# Editing a minibinder against a LysR family regulator

The target was a LysR family transcriptional regulator from Enterobacteriaceae, possibly a single domain of it.

Target sequence: MTLTQINSLLAVLDYGGFTEASKRLFMTQSAVSQAIAALEQELGVNILLRDRRKAIQLTTAGHRIVHHLRAINREVNAVKDIAEQEKQNP

Starting minibinder: SGPTPAERAARRARRDARNEAQGEENQRNAQALGDAPEAIEEIRQLFEEHDERNPPPPEDDPEAEEAFEEAEEELLPKIKQHFRRAIRRPRAQ

Modelled complex:
């Protein structure tokens, strides 16, 4: 499980699609989709419902998993913020 | 003579590792640009044009999938070049 995989999933949810996520992440739509698929394969469950004709939806497991992935992302960002502050105010 | 399940898994792993490394590099390069909205938009346009010309392939069409992957591989050097150009010439003060 990698930060890119987590960020790919959260970006699709937050920006409402793979096109918007790809622009924000500087990744192709295929790379975003593949990162999410790799995360799902490692966890052994589907997080997103795979229906291209409908809005992005989460599975039941997906709702529970995303809650924790957002917490992980917040902690990662907090670590990065502290490190950046130390570089500017040693 | 066709690919075994192990060979398909290895190919997927290499593809996923390449996508991971490229995404991380691009995001880091975008952070290094900082407040450079024209350069960022130019790079985003390259992704948009790529995705518009190369829609996701249909399922169970390995020929379309291979062509799609080749198009993605051709995009990567262009993205790197645009980031390098933009970083080498920071915004004027």

Every statement about binding here was inferred from predicted structures, and neither structures nor outcomes were measured.

## Helix 3 and target T28

The first mutant carried L75F, in binder helix 3. Applied to the baseline (the best design so far, here the starting one), the edit was predicted to favor binding. Leucine had only grazed target T28, whereas the larger phenylalanine rested against it, and binder D51 also gained contact with T28. This closer fit may have helped, though it did not show that a ring was required. L75F was carried into the baseline.

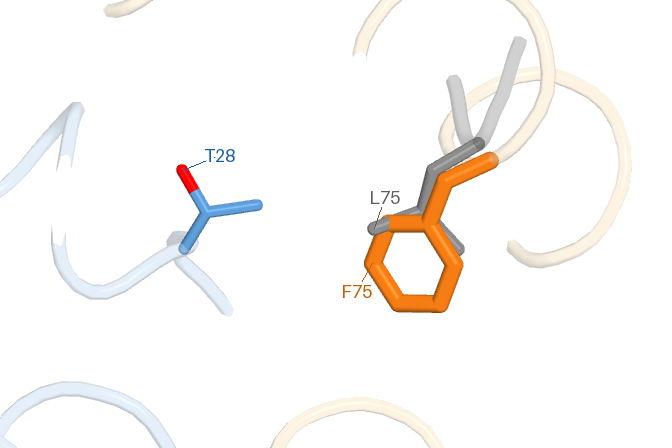
L75F beside target T28, with the old side chain in gray, the new one in orange and the target's residue in blue. In every panel, a dashed line is a polar contact in that particular model; the text goes by what most predictions agree on, which may be fewer bonds.

## Along helices 1 and 2

For the R15Y mutant, in helix 1, predicted affinity fell far below the baseline. Arginine had lain along target Q34 and hydrogen-bonded to it, while tyrosine merely brushed target S30. Binder N19 lost its bond to Q34 too. A rigid ring probably could not reproduce the reach and bonding geometry of arginine.

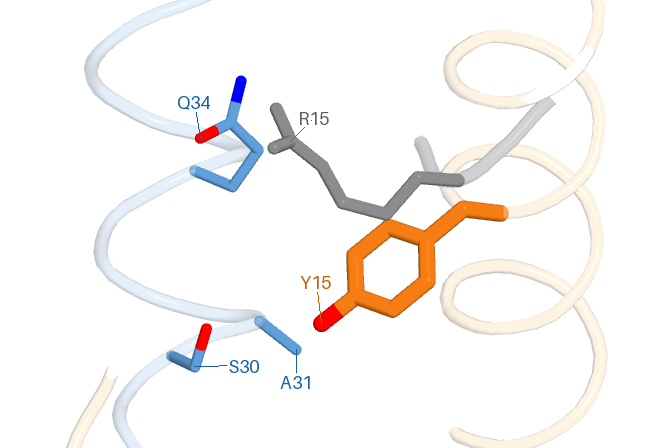
R15Y with target S30, A31 and Q34.

With I43T in helix 2, the modelled target was engaged much worse than by the baseline. Both side chains touched target F26, but threonine is smaller and brings a hydroxyl, which likely suited that aromatic neighbor poorly. Binder R44 also lost contact with F26, and a hydrogen bond to target T4 passed from binder E24 to binder E20.

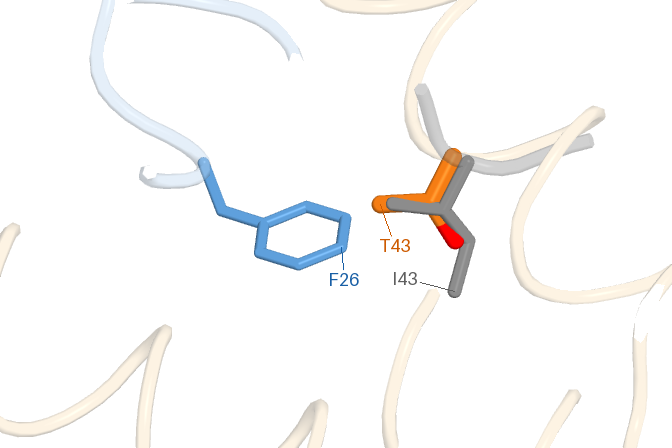
I43T next to target F26.

R53N, also in helix 2, was computed to be binding-neutral and was not kept. Neither arginine nor asparagine held a lasting contact with the target, so this positive charge appeared dispensable. Binder E20 gained a hydrogen bond to target T4, without evident benefit.

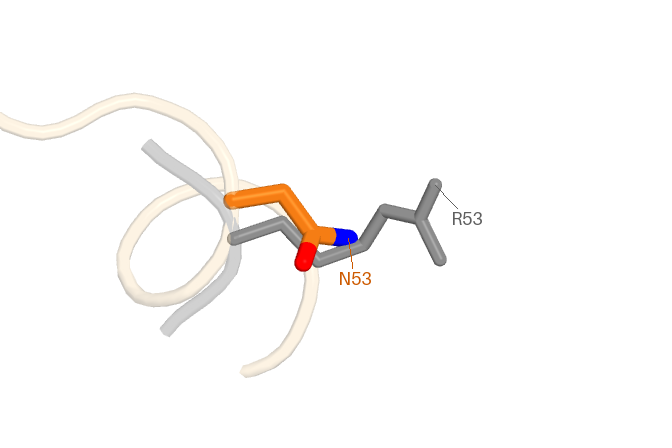
R53N, with no target residue near enough to draw.

For the I43V mutant, expected affinity fell, though less steeply than with threonine. Valine still met target F26, and no other contacts changed. Because valine is a carbon smaller than isoleucine and similar in shape to threonine, the series suggested that losing bulk here was costly and that adding polarity cost more.

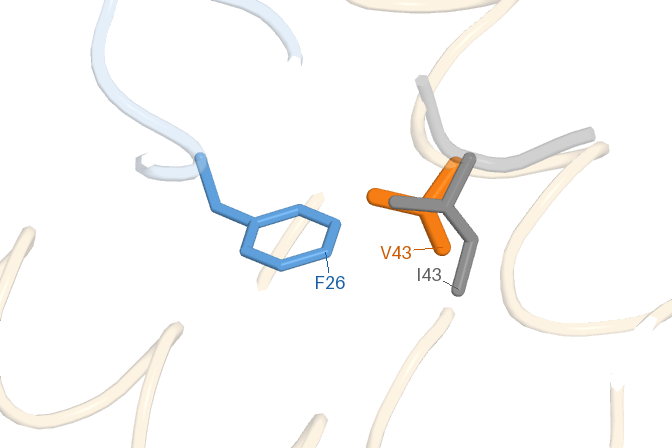
I43V next to target F26.

With E20Q in helix 1, predicted engagement was far poorer than the baseline's. Glutamate had hydrogen-bonded to target T2 and nestled against both T2 and T4. Glutamine kept only the T4 contact, and binder Q27 no longer leaned on target L25. The two side chains are almost the same size, which pointed to the charged carboxylate, a strong hydrogen-bond acceptor, as the important feature.

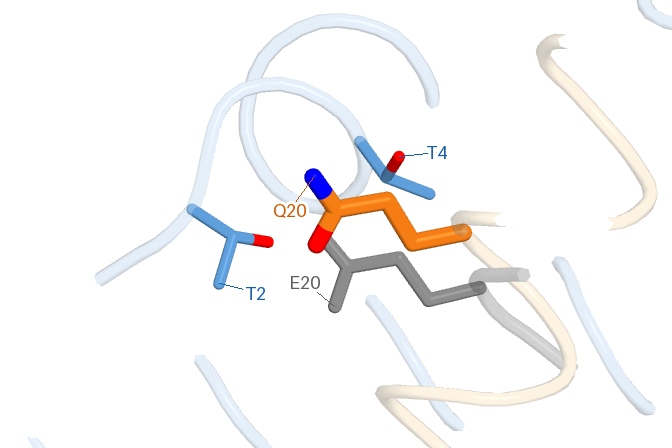
E20Q with target T2 and T4.

Applied to the baseline, R15K strongly disfavored binding in the prediction. Lysine preserved the positive charge but lost the hydrogen bond to target Q34 and scarcely reached that residue. Charge alone was evidently insufficient. Together with the tyrosine result, this suggested a need for arginine's long, flat-tipped side chain and its hydrogen-bond donors.

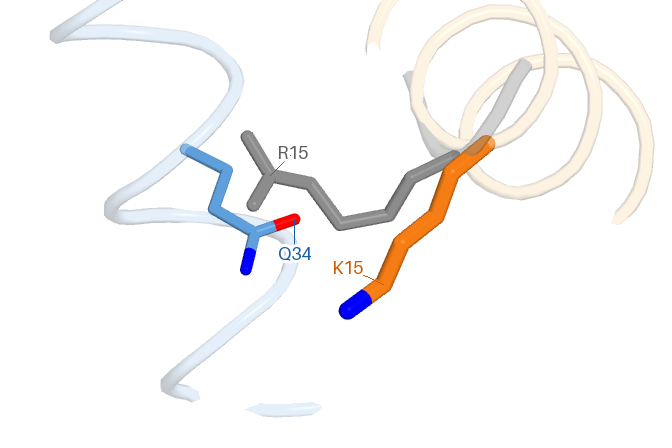
R15K beside target Q34.

For the N19F mutant, in helix 1, computed affinity dropped sharply. Asparagine had sat against target A31 and hydrogen-bonded to target Q34. Phenylalanine, whose ring cannot form that bond, kept only a glancing contact with A31. Binder R15 also lost its hold on Q34, and a new contact there from binder D16 did not compensate. Binder positions 15 and 19 seemed to support each other.

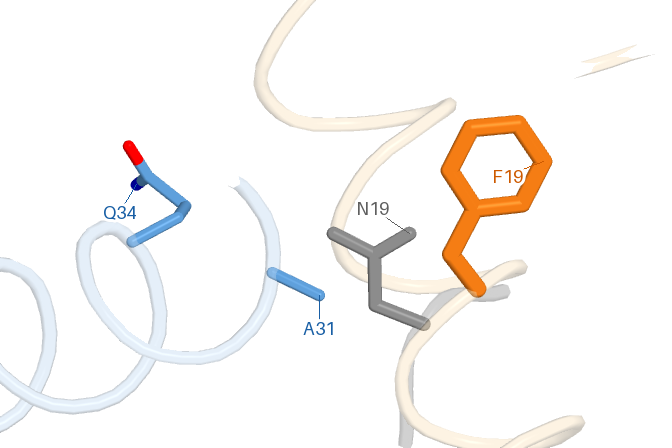
N19F with target A31 and Q34.

## Helix 3 and the preceding loop

With L76Q in helix 3, the target was predicted to be engaged better than by the baseline. Neither leucine nor glutamine made a consistent target contact, and the only change at the interface was the loss of binder E24's hydrogen bond to target T4. The contacts therefore did not explain the gain. L76Q joined L75F in the baseline.

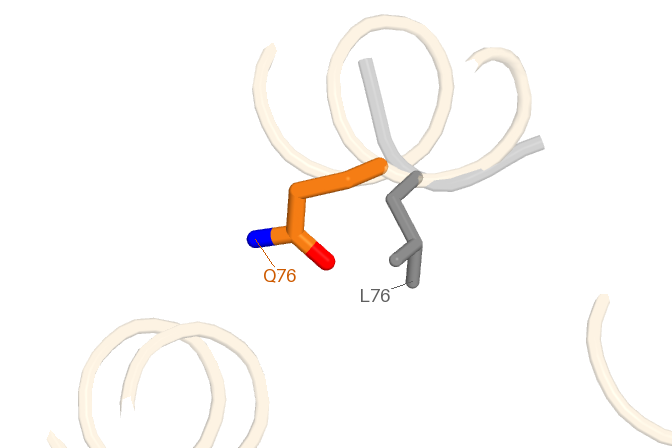
L76Q, with no target residue within drawing range.

D60E, in the loop between helices 2 and 3, was binding-neutral in the model and was left out. The edit lengthened an acidic side chain by one carbon while keeping its charge. Neither version settled against the target, which plausibly explained the indifference.

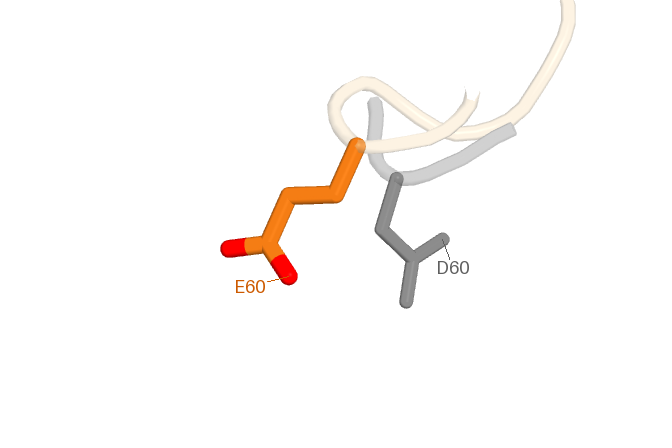
D60E, shown without target residues because none lay close.

For the F83W mutant, in helix 3, predicted affinity fell steeply. Tryptophan touched target F26 as phenylalanine had, but contacts gave way elsewhere. The hydrogen bonds from binder R15 to target Q34 and from binder D51 to target S22 disappeared, as did binder R44's contact with target R24. The bulkier ring may have shifted how the binder sat on the target.

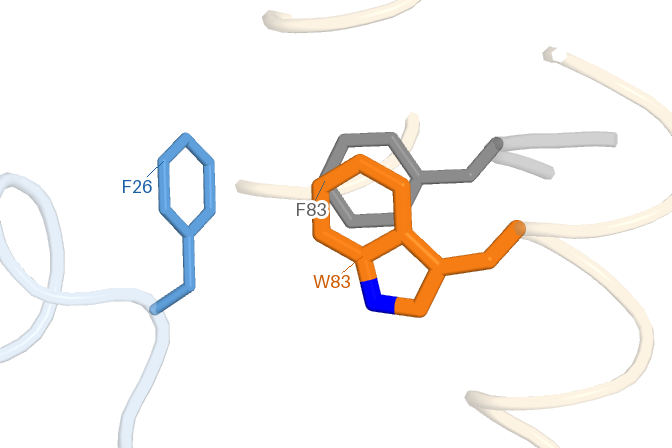
F83W next to target F26.

## Around target T2 and T28

With E20Y in helix 1, modelled engagement was much weaker than the baseline's. Tyrosine lay against target T4 but gave up both the hydrogen bond and the close contact that glutamate had made with target T2. Glutamine had shown the same pattern, strengthening the inference that a neutral polar group could not stand in for the carboxylate.

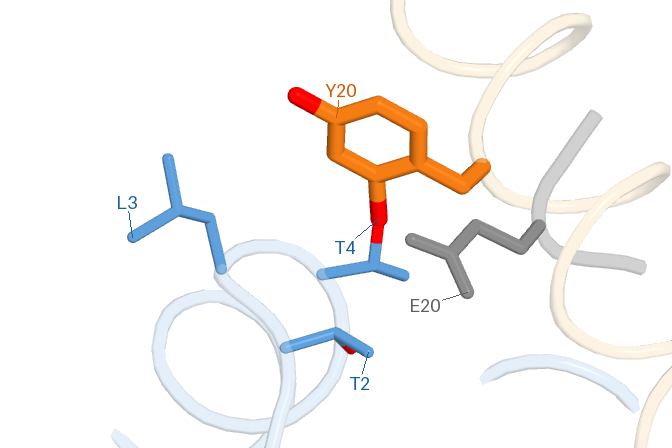
E20Y with target T2, L3 and T4.

D51M, in helix 2, was predicted to disfavor binding heavily. Aspartate had hydrogen-bonded to target S22 and the backbone of target Q29, while touching T28 and Q29. Methionine lay against target T19, S22 and Q29 but formed neither bond, and binder H50 lost contact with T28. Binder E24 regained its bond to target T4 and binder E72 met target S30, yet these gains apparently could not repay the lost polar anchor.

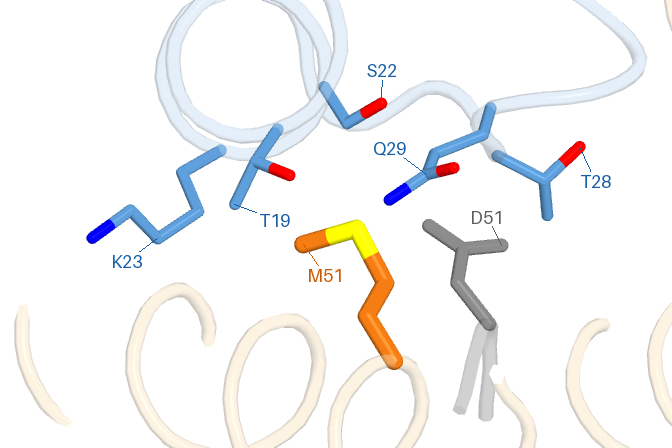
D51M among target T19, S22, K23, T28 and Q29.

For the F75Q mutant, in helix 3, expected affinity stayed level, and the baseline retained phenylalanine. Glutamine only skimmed target T28, much as the original leucine had. Meanwhile, binder E24 bonded to target T4 and binder E48 moved against target K23. These contacts may have offset the loss, but the result also showed that the ring's contact with T28 was not essential and might not explain the earlier gain.

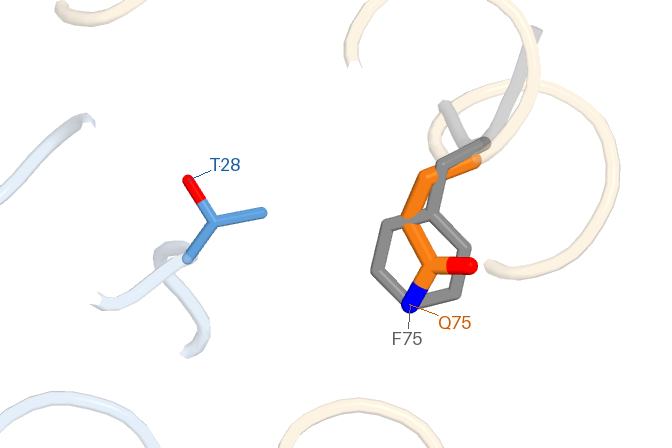
F75Q beside target T28.

With A67E in helix 3, the target was engaged about as well as by the baseline in the prediction, and the edit was not adopted. Neither alanine nor glutamate kept up any contact with the target. There was presumably room here for a longer, charged side chain, but no partner for it.

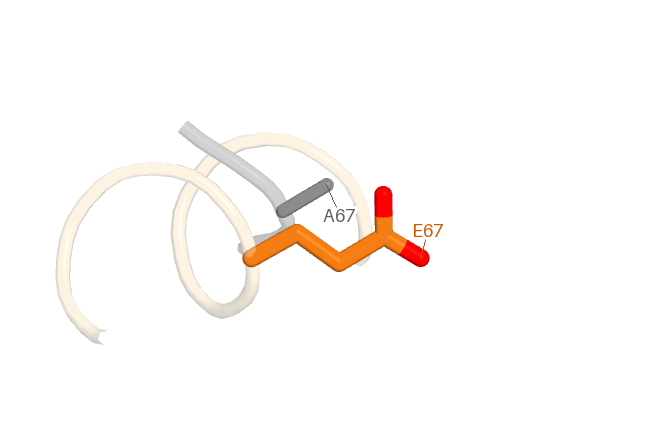
A67E, with no target residue close enough to show.

Applied to the baseline, E72Q in helix 3 was computed to be binding-neutral, so glutamate stayed. Glutamine preserved the hydrogen bond to target T28, although it fitted less snugly. Binder H50 lost its T28 contact, while binder E48 gained contacts with target T19 and K23. The same substitution had broken a hydrogen bond at binder position 20. Here the bond survived, probably making the charge unnecessary.

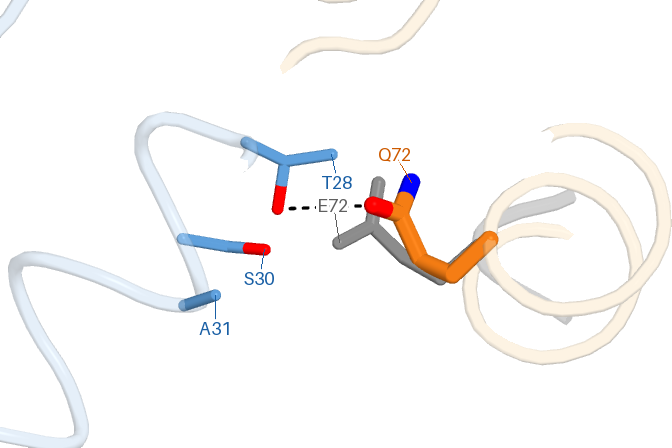
E72Q with target T28, S30 and A31.

## Helix 1 and the target F26 region

For the R12I mutant, in helix 1, predicted affinity held level, and the baseline was unchanged. Arginine had made only a marginal contact with target Q41, and isoleucine made no persistent one. Unlike binder R15, about a helical turn away, this arginine seemed to contribute little.

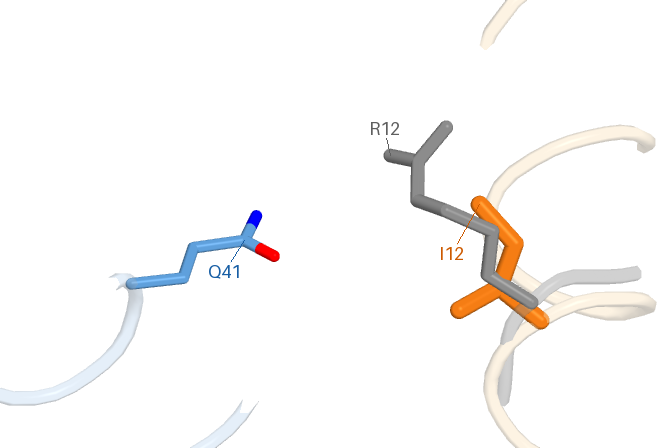
R12I near target Q41.

With F83Y in helix 3, the modelled target was engaged far worse than by the baseline. Although tyrosine adds only a hydroxyl, it nearly lost touch with target F26. Binder R44 also drew away from target K23 and R24. Neither easing the like-charge pairing with R24 nor a new hydrogen bond from binder E72 to target S30 made up for this. Along with tryptophan, tyrosine suggested a tight site unsuited to extra bulk or polarity.

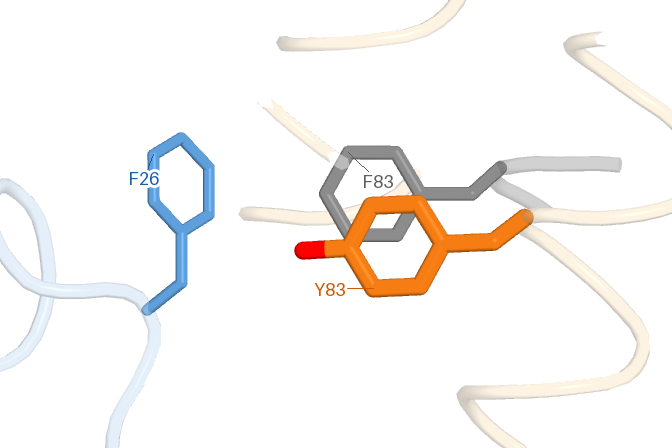
F83Y next to target F26.

Q27F, in helix 1, was predicted to disfavor binding and was set aside. Glutamine had hydrogen-bonded to the backbone of target L25, whereas phenylalanine only brushed target R24. A backbone group needs a polar partner, and the ring's faint contact was probably a poor exchange for that bond.

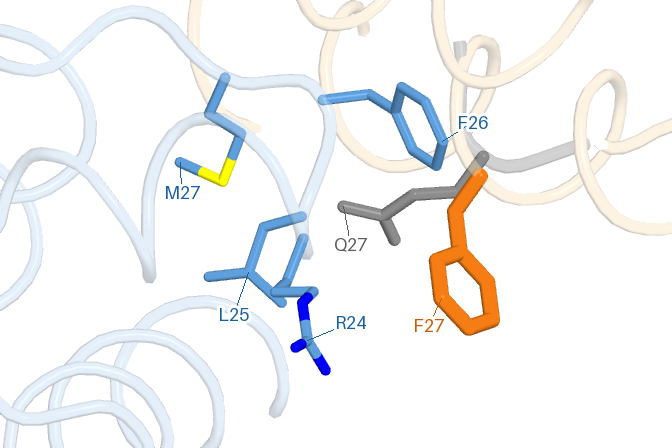
Q27F with target R24, L25, F26 and M27.

## What the target wants from a binder

The best design combined L75F and L76Q. Its predicted binding was far better than the starting design's, and its interface was modelled with confidence.

Final sequence: SGPTPAERAARRARRDARNEAQGEENQRNAQALGDAPEAIEEIRQLFEEHDERNPPPPEDDPEAEEAFEEAEEEFQPKIKQHFRRAIRRPRAQ

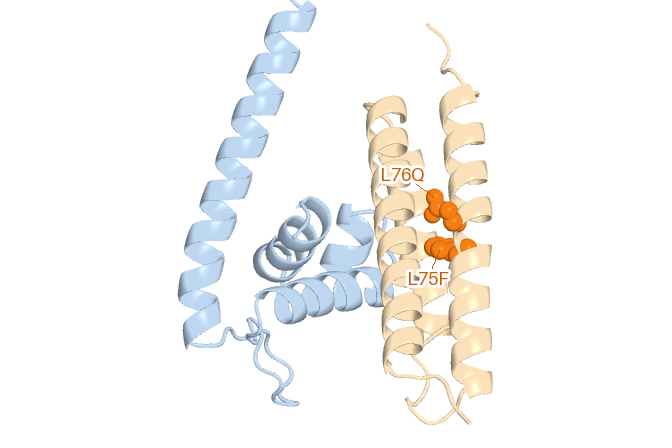
The whole final complex, with the target in pale blue, the binder in pale orange and the side chains that differ from the start as orange spheres.

The predictions favored a close, largely nonpolar enclosure for target F26, with isoleucine at binder position 43 and phenylalanine at 83. Binder N26, A30, I40, R44 and F47 completed it, though they were never edited.

Around that center, the predictions favored specific hydrogen-bonding side chains: binder R15 and N19 for target Q34, binder E20 for target T2, binder Q27 for the target L25 backbone, and binder D51 for target S22 and the Q29 backbone. Binder E48's salt bridge to target K23 was present but untested.

Target T28 was more accommodating, accepting glutamate or glutamine at binder position 72 and phenylalanine or glutamine at 75. Glutamine was preferred to leucine at 76 for reasons the contacts did not reveal, and binder positions 12, 53, 60 and 67 each tolerated the edit tried.

The predictions argued against shrinking binder I43, enlarging F83, adding polarity at either, or replacing the polar anchors with aromatic or hydrophobic side chains. Even conservative edits such as R15K and E20Q were disfavored where they gave up a hydrogen bond.